# Substitutions in a minibinder for a bacterial glutathione S-transferase

The starting design was a 71-residue helical minibinder set against a bacterial glutathione S-transferase.

Target sequence: MITLYTWTTPNGRKPTILLEELSIPYRIEAVNIGEGQQFTPEFLAISPNNKIPAIVDEDAEGGALPLFESAAILIYLAEKHQRFLAPSGPARYKALEWLSWQIGGLGPMLGQLGYFERAEEKSEQALKRFREEAERLLNVMEKQLSTLPYLAGGEYTIADIAAYPWVRAAEERLKGALGTQIETSPALQRWLTLVGERPAVQRGMALPKV

Starting binder sequence: SEVEPLSKDQLEQLQFTGFPSFLSPGTFLGILKGLKEKYGDKLTIEFFRKILEMMPQFTQEEIEEILKELQ

Structure prediction before any mutation:
């Protein structure tokens, strides 16, 4: 049995999407980060970084496995169930490089932009810096998708699963900083529709129910 | 110390960054009081001290004031 500890954030929706795509049994434990539930002793025992998402897999090799970090969770589940990440070869590393690009670049830069856009005291220097890098990263993604159906190539992978909630959140919640860049990026829009039409993505994006 | 509720913008910041290092001592005290009320016997003063000491924005004086409010 897999228990997913998560919330309604973009990072929290990466594993809900993958678990729905895999069609395997799992439980969701909502961790309300607005109420500080990420600080309970039970959750800190699973995620010492005090952040969602995290899982416990009771059926892991060698016994129960607690695991945190969205990318590690995606890799673990995709490998265990042999789907959405090639087991070997160049296709595997193309998915891993775009996954790494998402967690090291796209997610953090969009996250910092969202933070500073909403700060009580505005820092125009921080806003400019994070907006420009977010715009650059979105342009990198637009160029990639202009010739490929999915982020890492011809197939839907955990790289798309990691990126989708963040691009959707940026489109919905970062209009003040990004203007219409995402709405006027045709390959991004095609990719958002392509990934968003998947029933598992629709279900995963609606979870946890709070 | 007064308990400060999270603003709409602060809730949105949590959506983007996860952990809110930006919270004032009063707002964070409100979160901790809520946790103590909900989980009571599981949360000791030493547990709260460990959480507060991980936060770089709080002085030792602020930590002790928060801990007094949690007694």

Nothing was measured in a laboratory: both the structures and the effects of the substitutions were computed.

The binder covered two main patches. Its first helix lay against target Gly111, Gly114, Tyr115, Arg118, Arg173 and Leu174. Its second and third helices and nearby loops gathered around target Phe39, Thr40 and Pro41. Each mutant was made from, and compared with, the best design so far, called the reference.

## Phe28→Tyr

Binder Phe28, in the second helix, rested against target Phe39. With tyrosine in its place, predicted target engagement was reduced relative to the reference. The mutant could not be placed reliably, so its contacts were unknown. The added hydroxyl may have entered a nonpolar space that offered no hydrogen-bond partner.

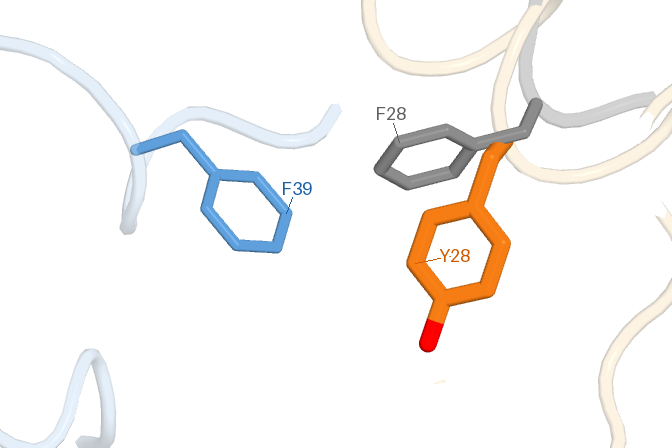
Phe28→Tyr overlaid on the reference pose beside target Phe39, with the old side chain gray, the new one orange and the target blue. The close-ups each come from a single predicted structure, whose polar contacts are dashed; the discussion ignores those that don't recur across predictions.

## Phe16→Glu

Binder Phe16, in the first helix, nestled among target Gly111, Gly114, Arg118, Arg173 and Leu174. Against the reference, the glutamate mutant was predicted to bind more weakly. No dependable pose emerged. Despite the nearby arginines, this site probably favors a broad nonpolar ring, which can lie close to a helix where glycines leave room.

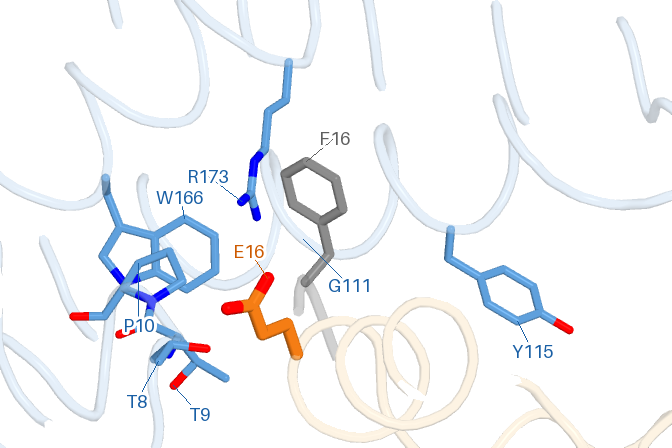
Phe16→Glu overlaid on the reference pose, with target Pro10, Gly111, Tyr115, Trp166 and Arg173.

## Tyr39→Ala

Binder Tyr39, in the second helix, leaned on target Thr40. The alanine mutant was modelled as a worse binder than the reference. Its placement was uncertain, but a methyl group was presumably too short to reach the surface that the ring had covered.

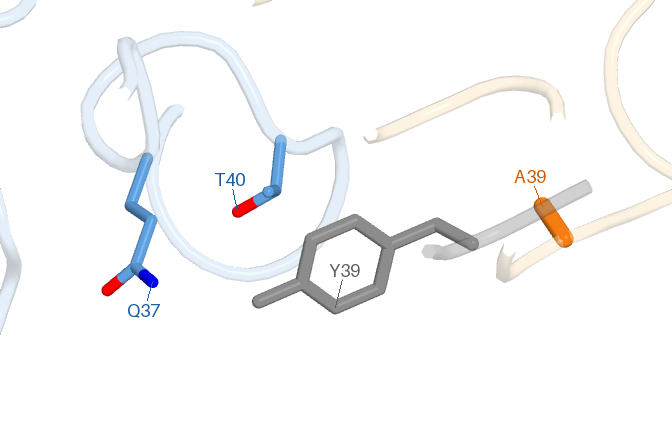
Tyr39→Ala overlaid on the reference pose, near target Gln37 and Thr40.

## Gln13→Asn

Binder Gln13, in the first helix, hydrogen-bonded to the backbone of target Tyr115 and lay against that residue and Arg118. For predicted binding, the change to asparagine was harmful. The complex had no well-defined arrangement. Asparagine keeps the amide but is one methylene shorter, so the hydrogen bond may have been out of reach.

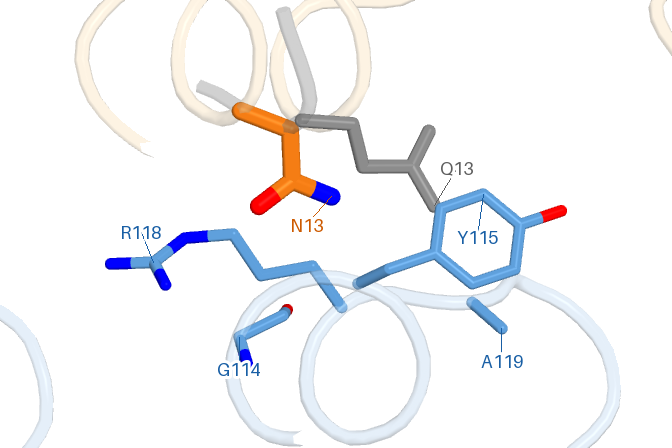
Gln13→Asn with target Gly114, Tyr115, Arg118 and Ala119.

## Leu43→Phe

Binder Leu43, in the loop between the second and third helices, touched target Pro41. According to the structural model, phenylalanine here greatly increased binding. The ring reached target Phe39 and Thr40 as well as Pro41, and binder Lys42 gained contact with target Glu42. The larger, flatter side chain probably filled space that leucine had left open. This mutant became the reference.

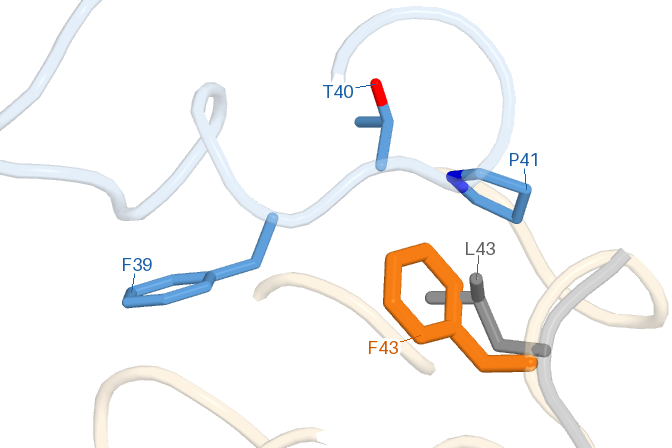
Leu43→Phe with target Phe39, Thr40 and Pro41.

## Leu11→Ser and Tyr39→Arg

Binder Leu11, in the first helix, only grazed target Gly34, while binder Tyr39 lay on target Thr40. With serine and arginine in their places, computed engagement fell far below that of the reference. No reliable pose was found. Loss of the tyrosine ring would fit the earlier alanine result, but serine might also have destabilized the first helix, and the two effects could not be separated.

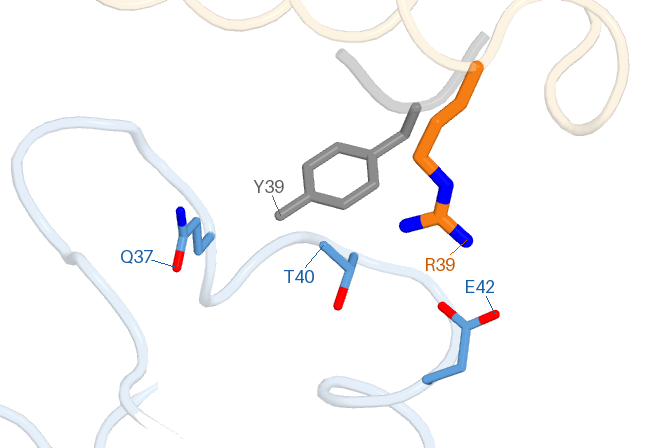
Tyr39→Arg overlaid on the reference pose, near target Gln37, Thr40 and Glu42.

## Lys38→Tyr

In the reference, Lys38 of the binder's second helix formed a salt bridge with target Glu35. By comparison, predicted binding of the tyrosine mutant was much weaker. Its contacts could not be assigned. A rigid, neutral ring may have suited this polar spot less well than a slender, charged chain.

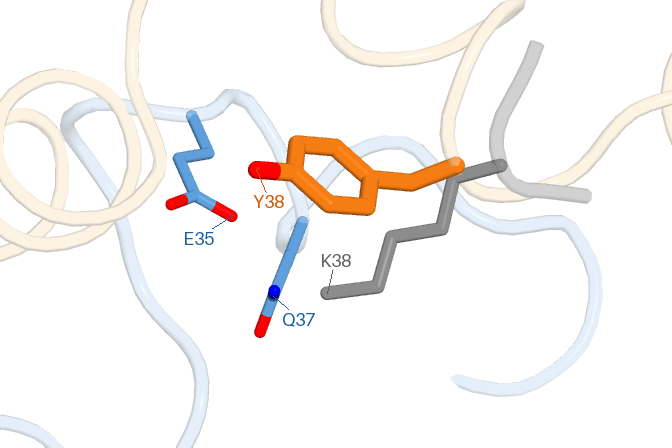
Lys38→Tyr overlaid on the reference pose, near target Glu35 and Gln37.

## Lys42→Glu

Binder Lys42, a loop residue, lay against target Glu42 and formed a salt bridge with it. The glutamate mutant was predicted to be a far worse binder than the reference. It had no trustworthy pose, but reversing the charge likely turned an attraction into repulsion between two carboxylates.

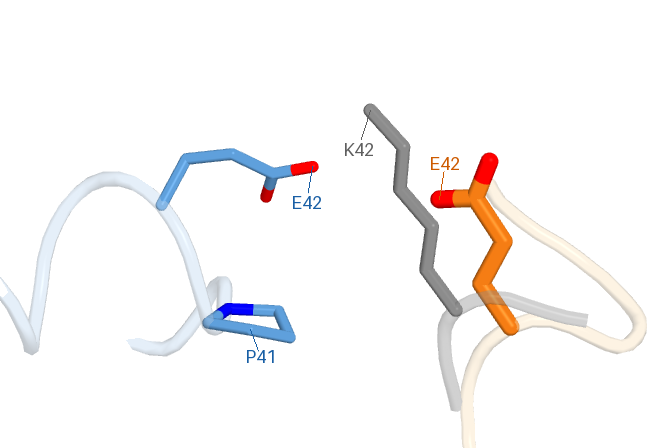
Binder Lys42→Glu with target Pro41 and Glu42.

## Lys38→Arg

Binder Lys38, the partner of target Glu35, was next replaced by arginine. For modelled binding, the substitution was very harmful, and the mutant's position was left uncertain. Because arginine is also positive, charge alone could not explain both results at this site. Arginine and tyrosine each have a broad, flat end that might fit poorly, although the contacts did not establish this.

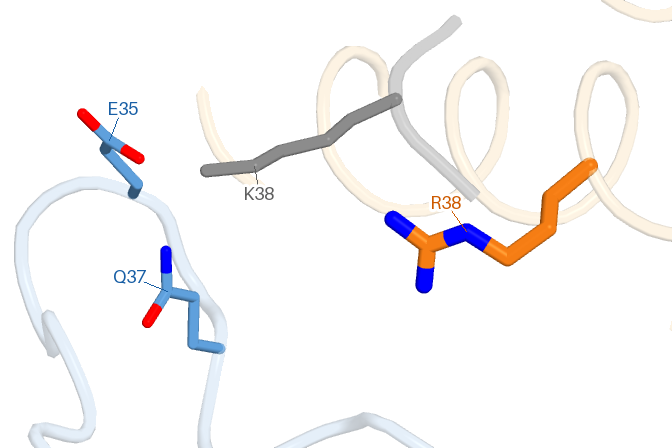
Lys38→Arg overlaid on the reference pose, near target Glu35 and Gln37.

## Phe47→Val and Met54→Leu

In the binder's third helix, Phe47 covered target Thr40, Pro41 and Leu44, while Met54 brushed target Phe39, Leu44 and Asn50. In the model, introducing valine and leucine together decreased binding. Val47 kept only a marginal contact with Pro41, and Leu54 lightly touched Phe39 and Asn50. Lost packing at position 47 was a plausible cause, though neither substitution was examined alone.

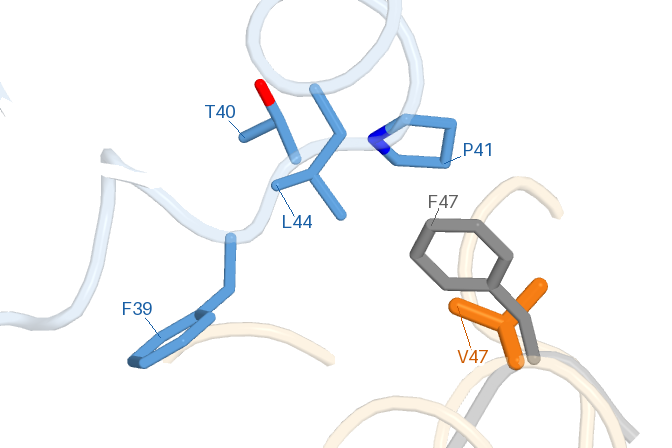
Phe47→Val with target Phe39, Thr40, Pro41 and Leu44.

## Asp9→Gly and Phe28→Leu

Binder Asp9, in the first helix, contacted target Arg118, and binder Phe28 met target Phe39. With glycine and leucine substituted, predicted engagement was sharply reduced relative to the reference. No clear binding arrangement resulted. Glycine may have loosened the helix, leucine may have been a poor substitute for ring-to-ring packing, or both.

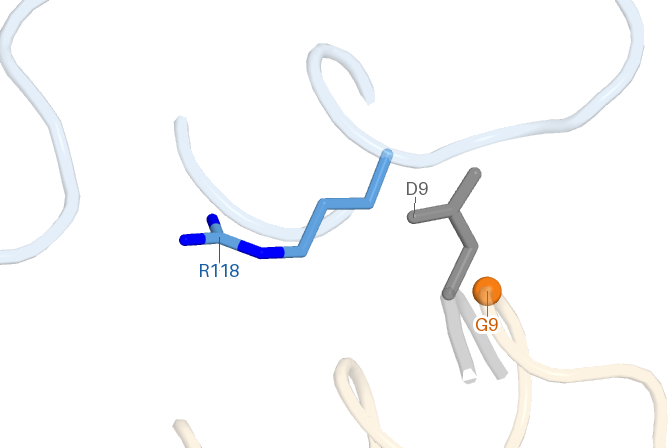
Asp9→Gly with target Arg118.

## Thr17→Tyr

Binder Thr17, in the first helix, sat against target Tyr115 and used its own backbone to hydrogen-bond with target Lys51. Against the reference, computed binding of the tyrosine mutant was weaker. Tyr17 lay on target Gln112 instead. Binder Phe19 gained contact with target Phe39, but binder Asp9 left target Arg118, and binder Gln15 lost its hydrogen bond to target Thr8. The bulky ring probably shifted the first helix.

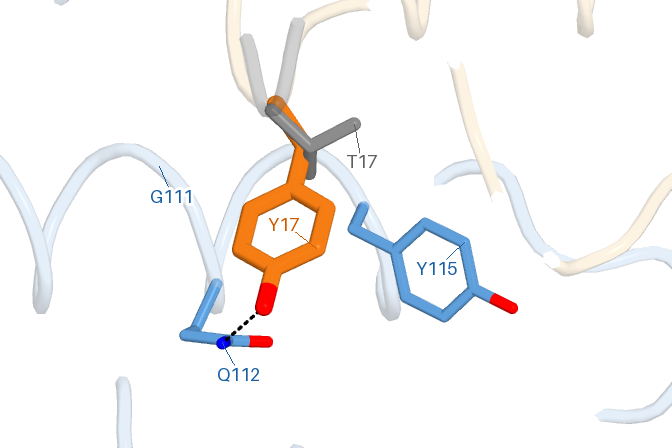
Thr17→Tyr with target Gly111, Gln112 and Tyr115.

## Phe16→Thr

Binder Phe16 still occupied the site lined by target Gly111, Gly114, Arg118, Arg173 and Leu174. The threonine mutant was modelled as a much worse binder than the reference and could not be positioned with confidence. Since a small neutral residue and a charged one had both fared poorly, the ring's size and nonpolar surface were probably what mattered.

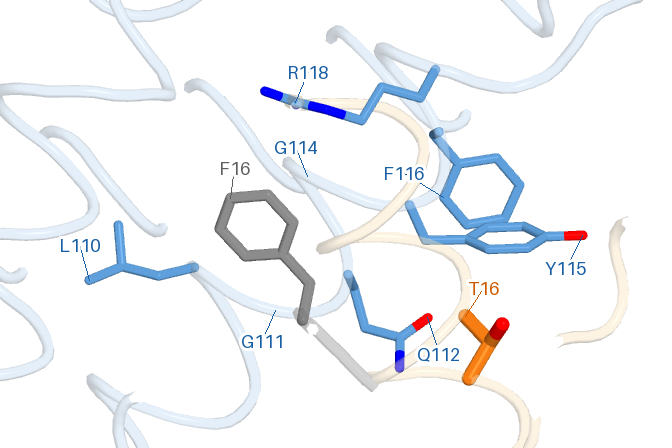
Phe16→Thr overlaid on the reference pose, with target Leu110, Gly111, Gly114, Tyr115 and Arg118.

## Glu12→Arg

Binder Glu12, in the first helix, lay alongside target Arg118 in a salt bridge. For predicted binding, arginine here was highly detrimental. No convincing pose was obtained. A positive side chain would likely be repelled by target Arg118 and nearby Arg173.

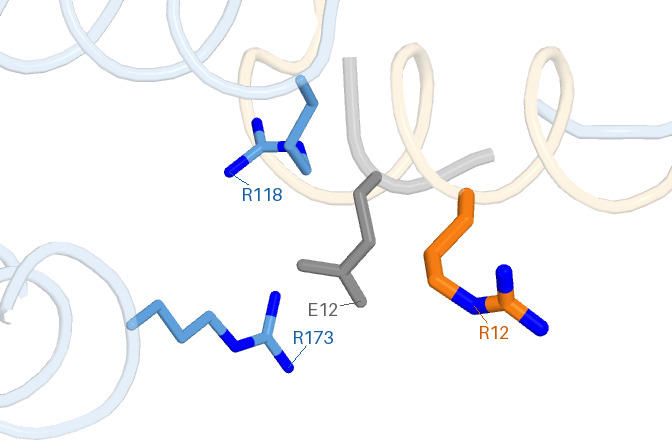
Glu12→Arg with target Arg118 and Arg173.

## Phe43→Trp and Met55→Ile

Both binder positions lay in loops, Phe43 spanning target Phe39, Thr40 and Pro41, and Met55 touching target Phe39. According to the model, the pair of substitutions greatly decreased binding. Trp43 kept the same partners, but Ile55 made no consistent contact, and binder Lys42 no longer packed against target Glu42. The branched isoleucine may have lacked methionine's reach, or the larger ring may have displaced its neighbor.

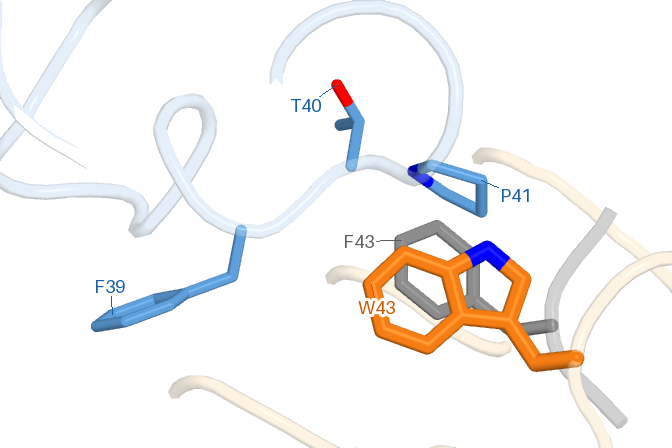
Phe43→Trp with target Phe39, Thr40 and Pro41.

## Phe47→Tyr

Binder Phe47 lay over target Thr40, Pro41 and Leu44. With tyrosine in its place, predicted engagement was improved relative to the reference. Tyr47 stayed against Pro41 and Leu44 and formed a hydrogen bond to the backbone of target Phe39. Binder Phe19 also gained contact with that phenylalanine, while the salt bridge from binder Lys38 to target Glu35 was lost.

The hydroxyl probably helped because it found a partner while the ring kept most of its packing. The same chemical change had been unfavorable at position 28, which suggested that its value depended on its surroundings. This mutant, carrying Phe43 and Tyr47, became the reference.

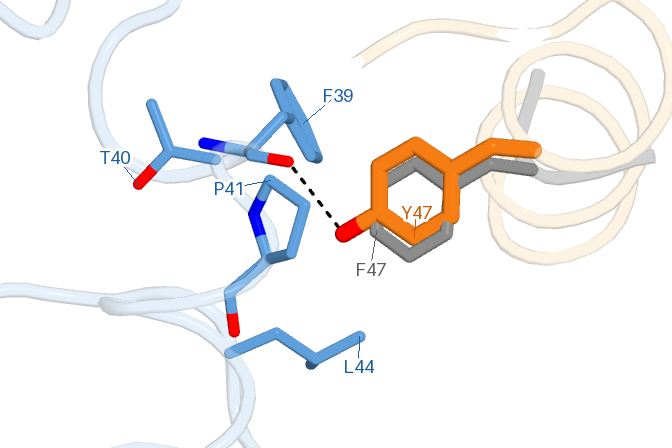
Phe47→Tyr with target Phe39, Thr40, Pro41 and Leu44.

## Leu6→Met and Phe19→Asp

Of these two binder loop residues, Leu6 skimmed target Gly34, and Phe19 rested on target Phe39, Asn50 and Lys51. Compared with the reference, the double mutant was predicted to bind more strongly, and both substitutions were kept.

Met6 still only skimmed Gly34, and Asp19 made just a glancing contact with Lys51. Elsewhere, binder Gln13 gained hydrogen bonds to target Arg118 and the Gly111 backbone, along with packing against Gly114. Binder Asp9 and Glu12 stopped packing against target Arg118, and Glu12 lost a salt bridge to target Arg173. The local contacts did not explain the gain. The first helix may have settled differently, but neither substitution could be credited alone.

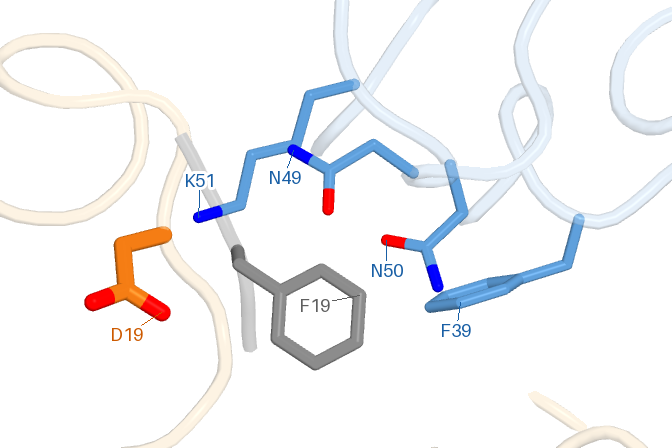
Phe19→Asp with target Phe39, Asn49, Asn50 and Lys51.

## The final design

The best design of the series carried Leu6→Met, Phe19→Asp, Leu43→Phe and Phe47→Tyr. It was predicted to bind far better than the starting design, and its interface was modelled with confidence.

Final binder sequence: SEVEPMSKDQLEQLQFTGDPSFLSPGTFLGILKGLKEKYGDKFTIEYFRKILEMMPQFTQEEIEEILKELQ

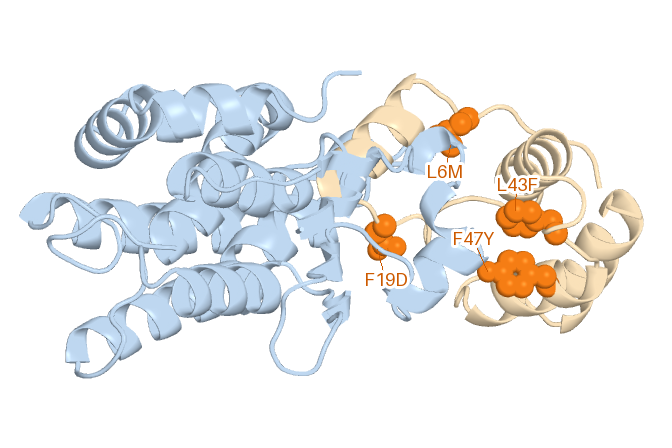
The whole final complex, with the target pale blue, the binder pale orange and the side chains that differ from the start as orange spheres.

## What this target wants from a binder

At the first patch, the predictions favored a large nonpolar ring at binder position 16. In the final design, Phe16 was enclosed by target Pro10, Leu110, Gly111, Gly114, Trp166, Ala169, Arg173 and Leu174. Around it, the preferred binder residues were an acid at 12 to pair with target Arg118, a glutamine at 13 long enough to reach the target backbone, and a compact threonine rather than tyrosine at 17.

At the second patch, they favored aromatic side chains around target Phe39, Thr40 and Pro41: binder Phe28, Tyr39, Phe43 and Tyr47. Phe43 gave the largest predicted gain, and Tyr47 added a hydrogen bond to the target backbone. Binder Ile51 and Met55 completed the nonpolar cover of target Phe39. Lysine was preferred at binder position 42, opposite target Glu42, and also at 38, although its salt bridge there appeared dispensable.

The predictions disfavored reversing the charge at binder positions 12 or 42, removing the ring at 16 or 39, shortening Gln13, adding a hydroxyl at 28, and placing tyrosine or arginine at 38. Evidence at positions 6, 9, 11, 19, 54 and 55 came only from paired substitutions, so their individual preferences remained uncertain.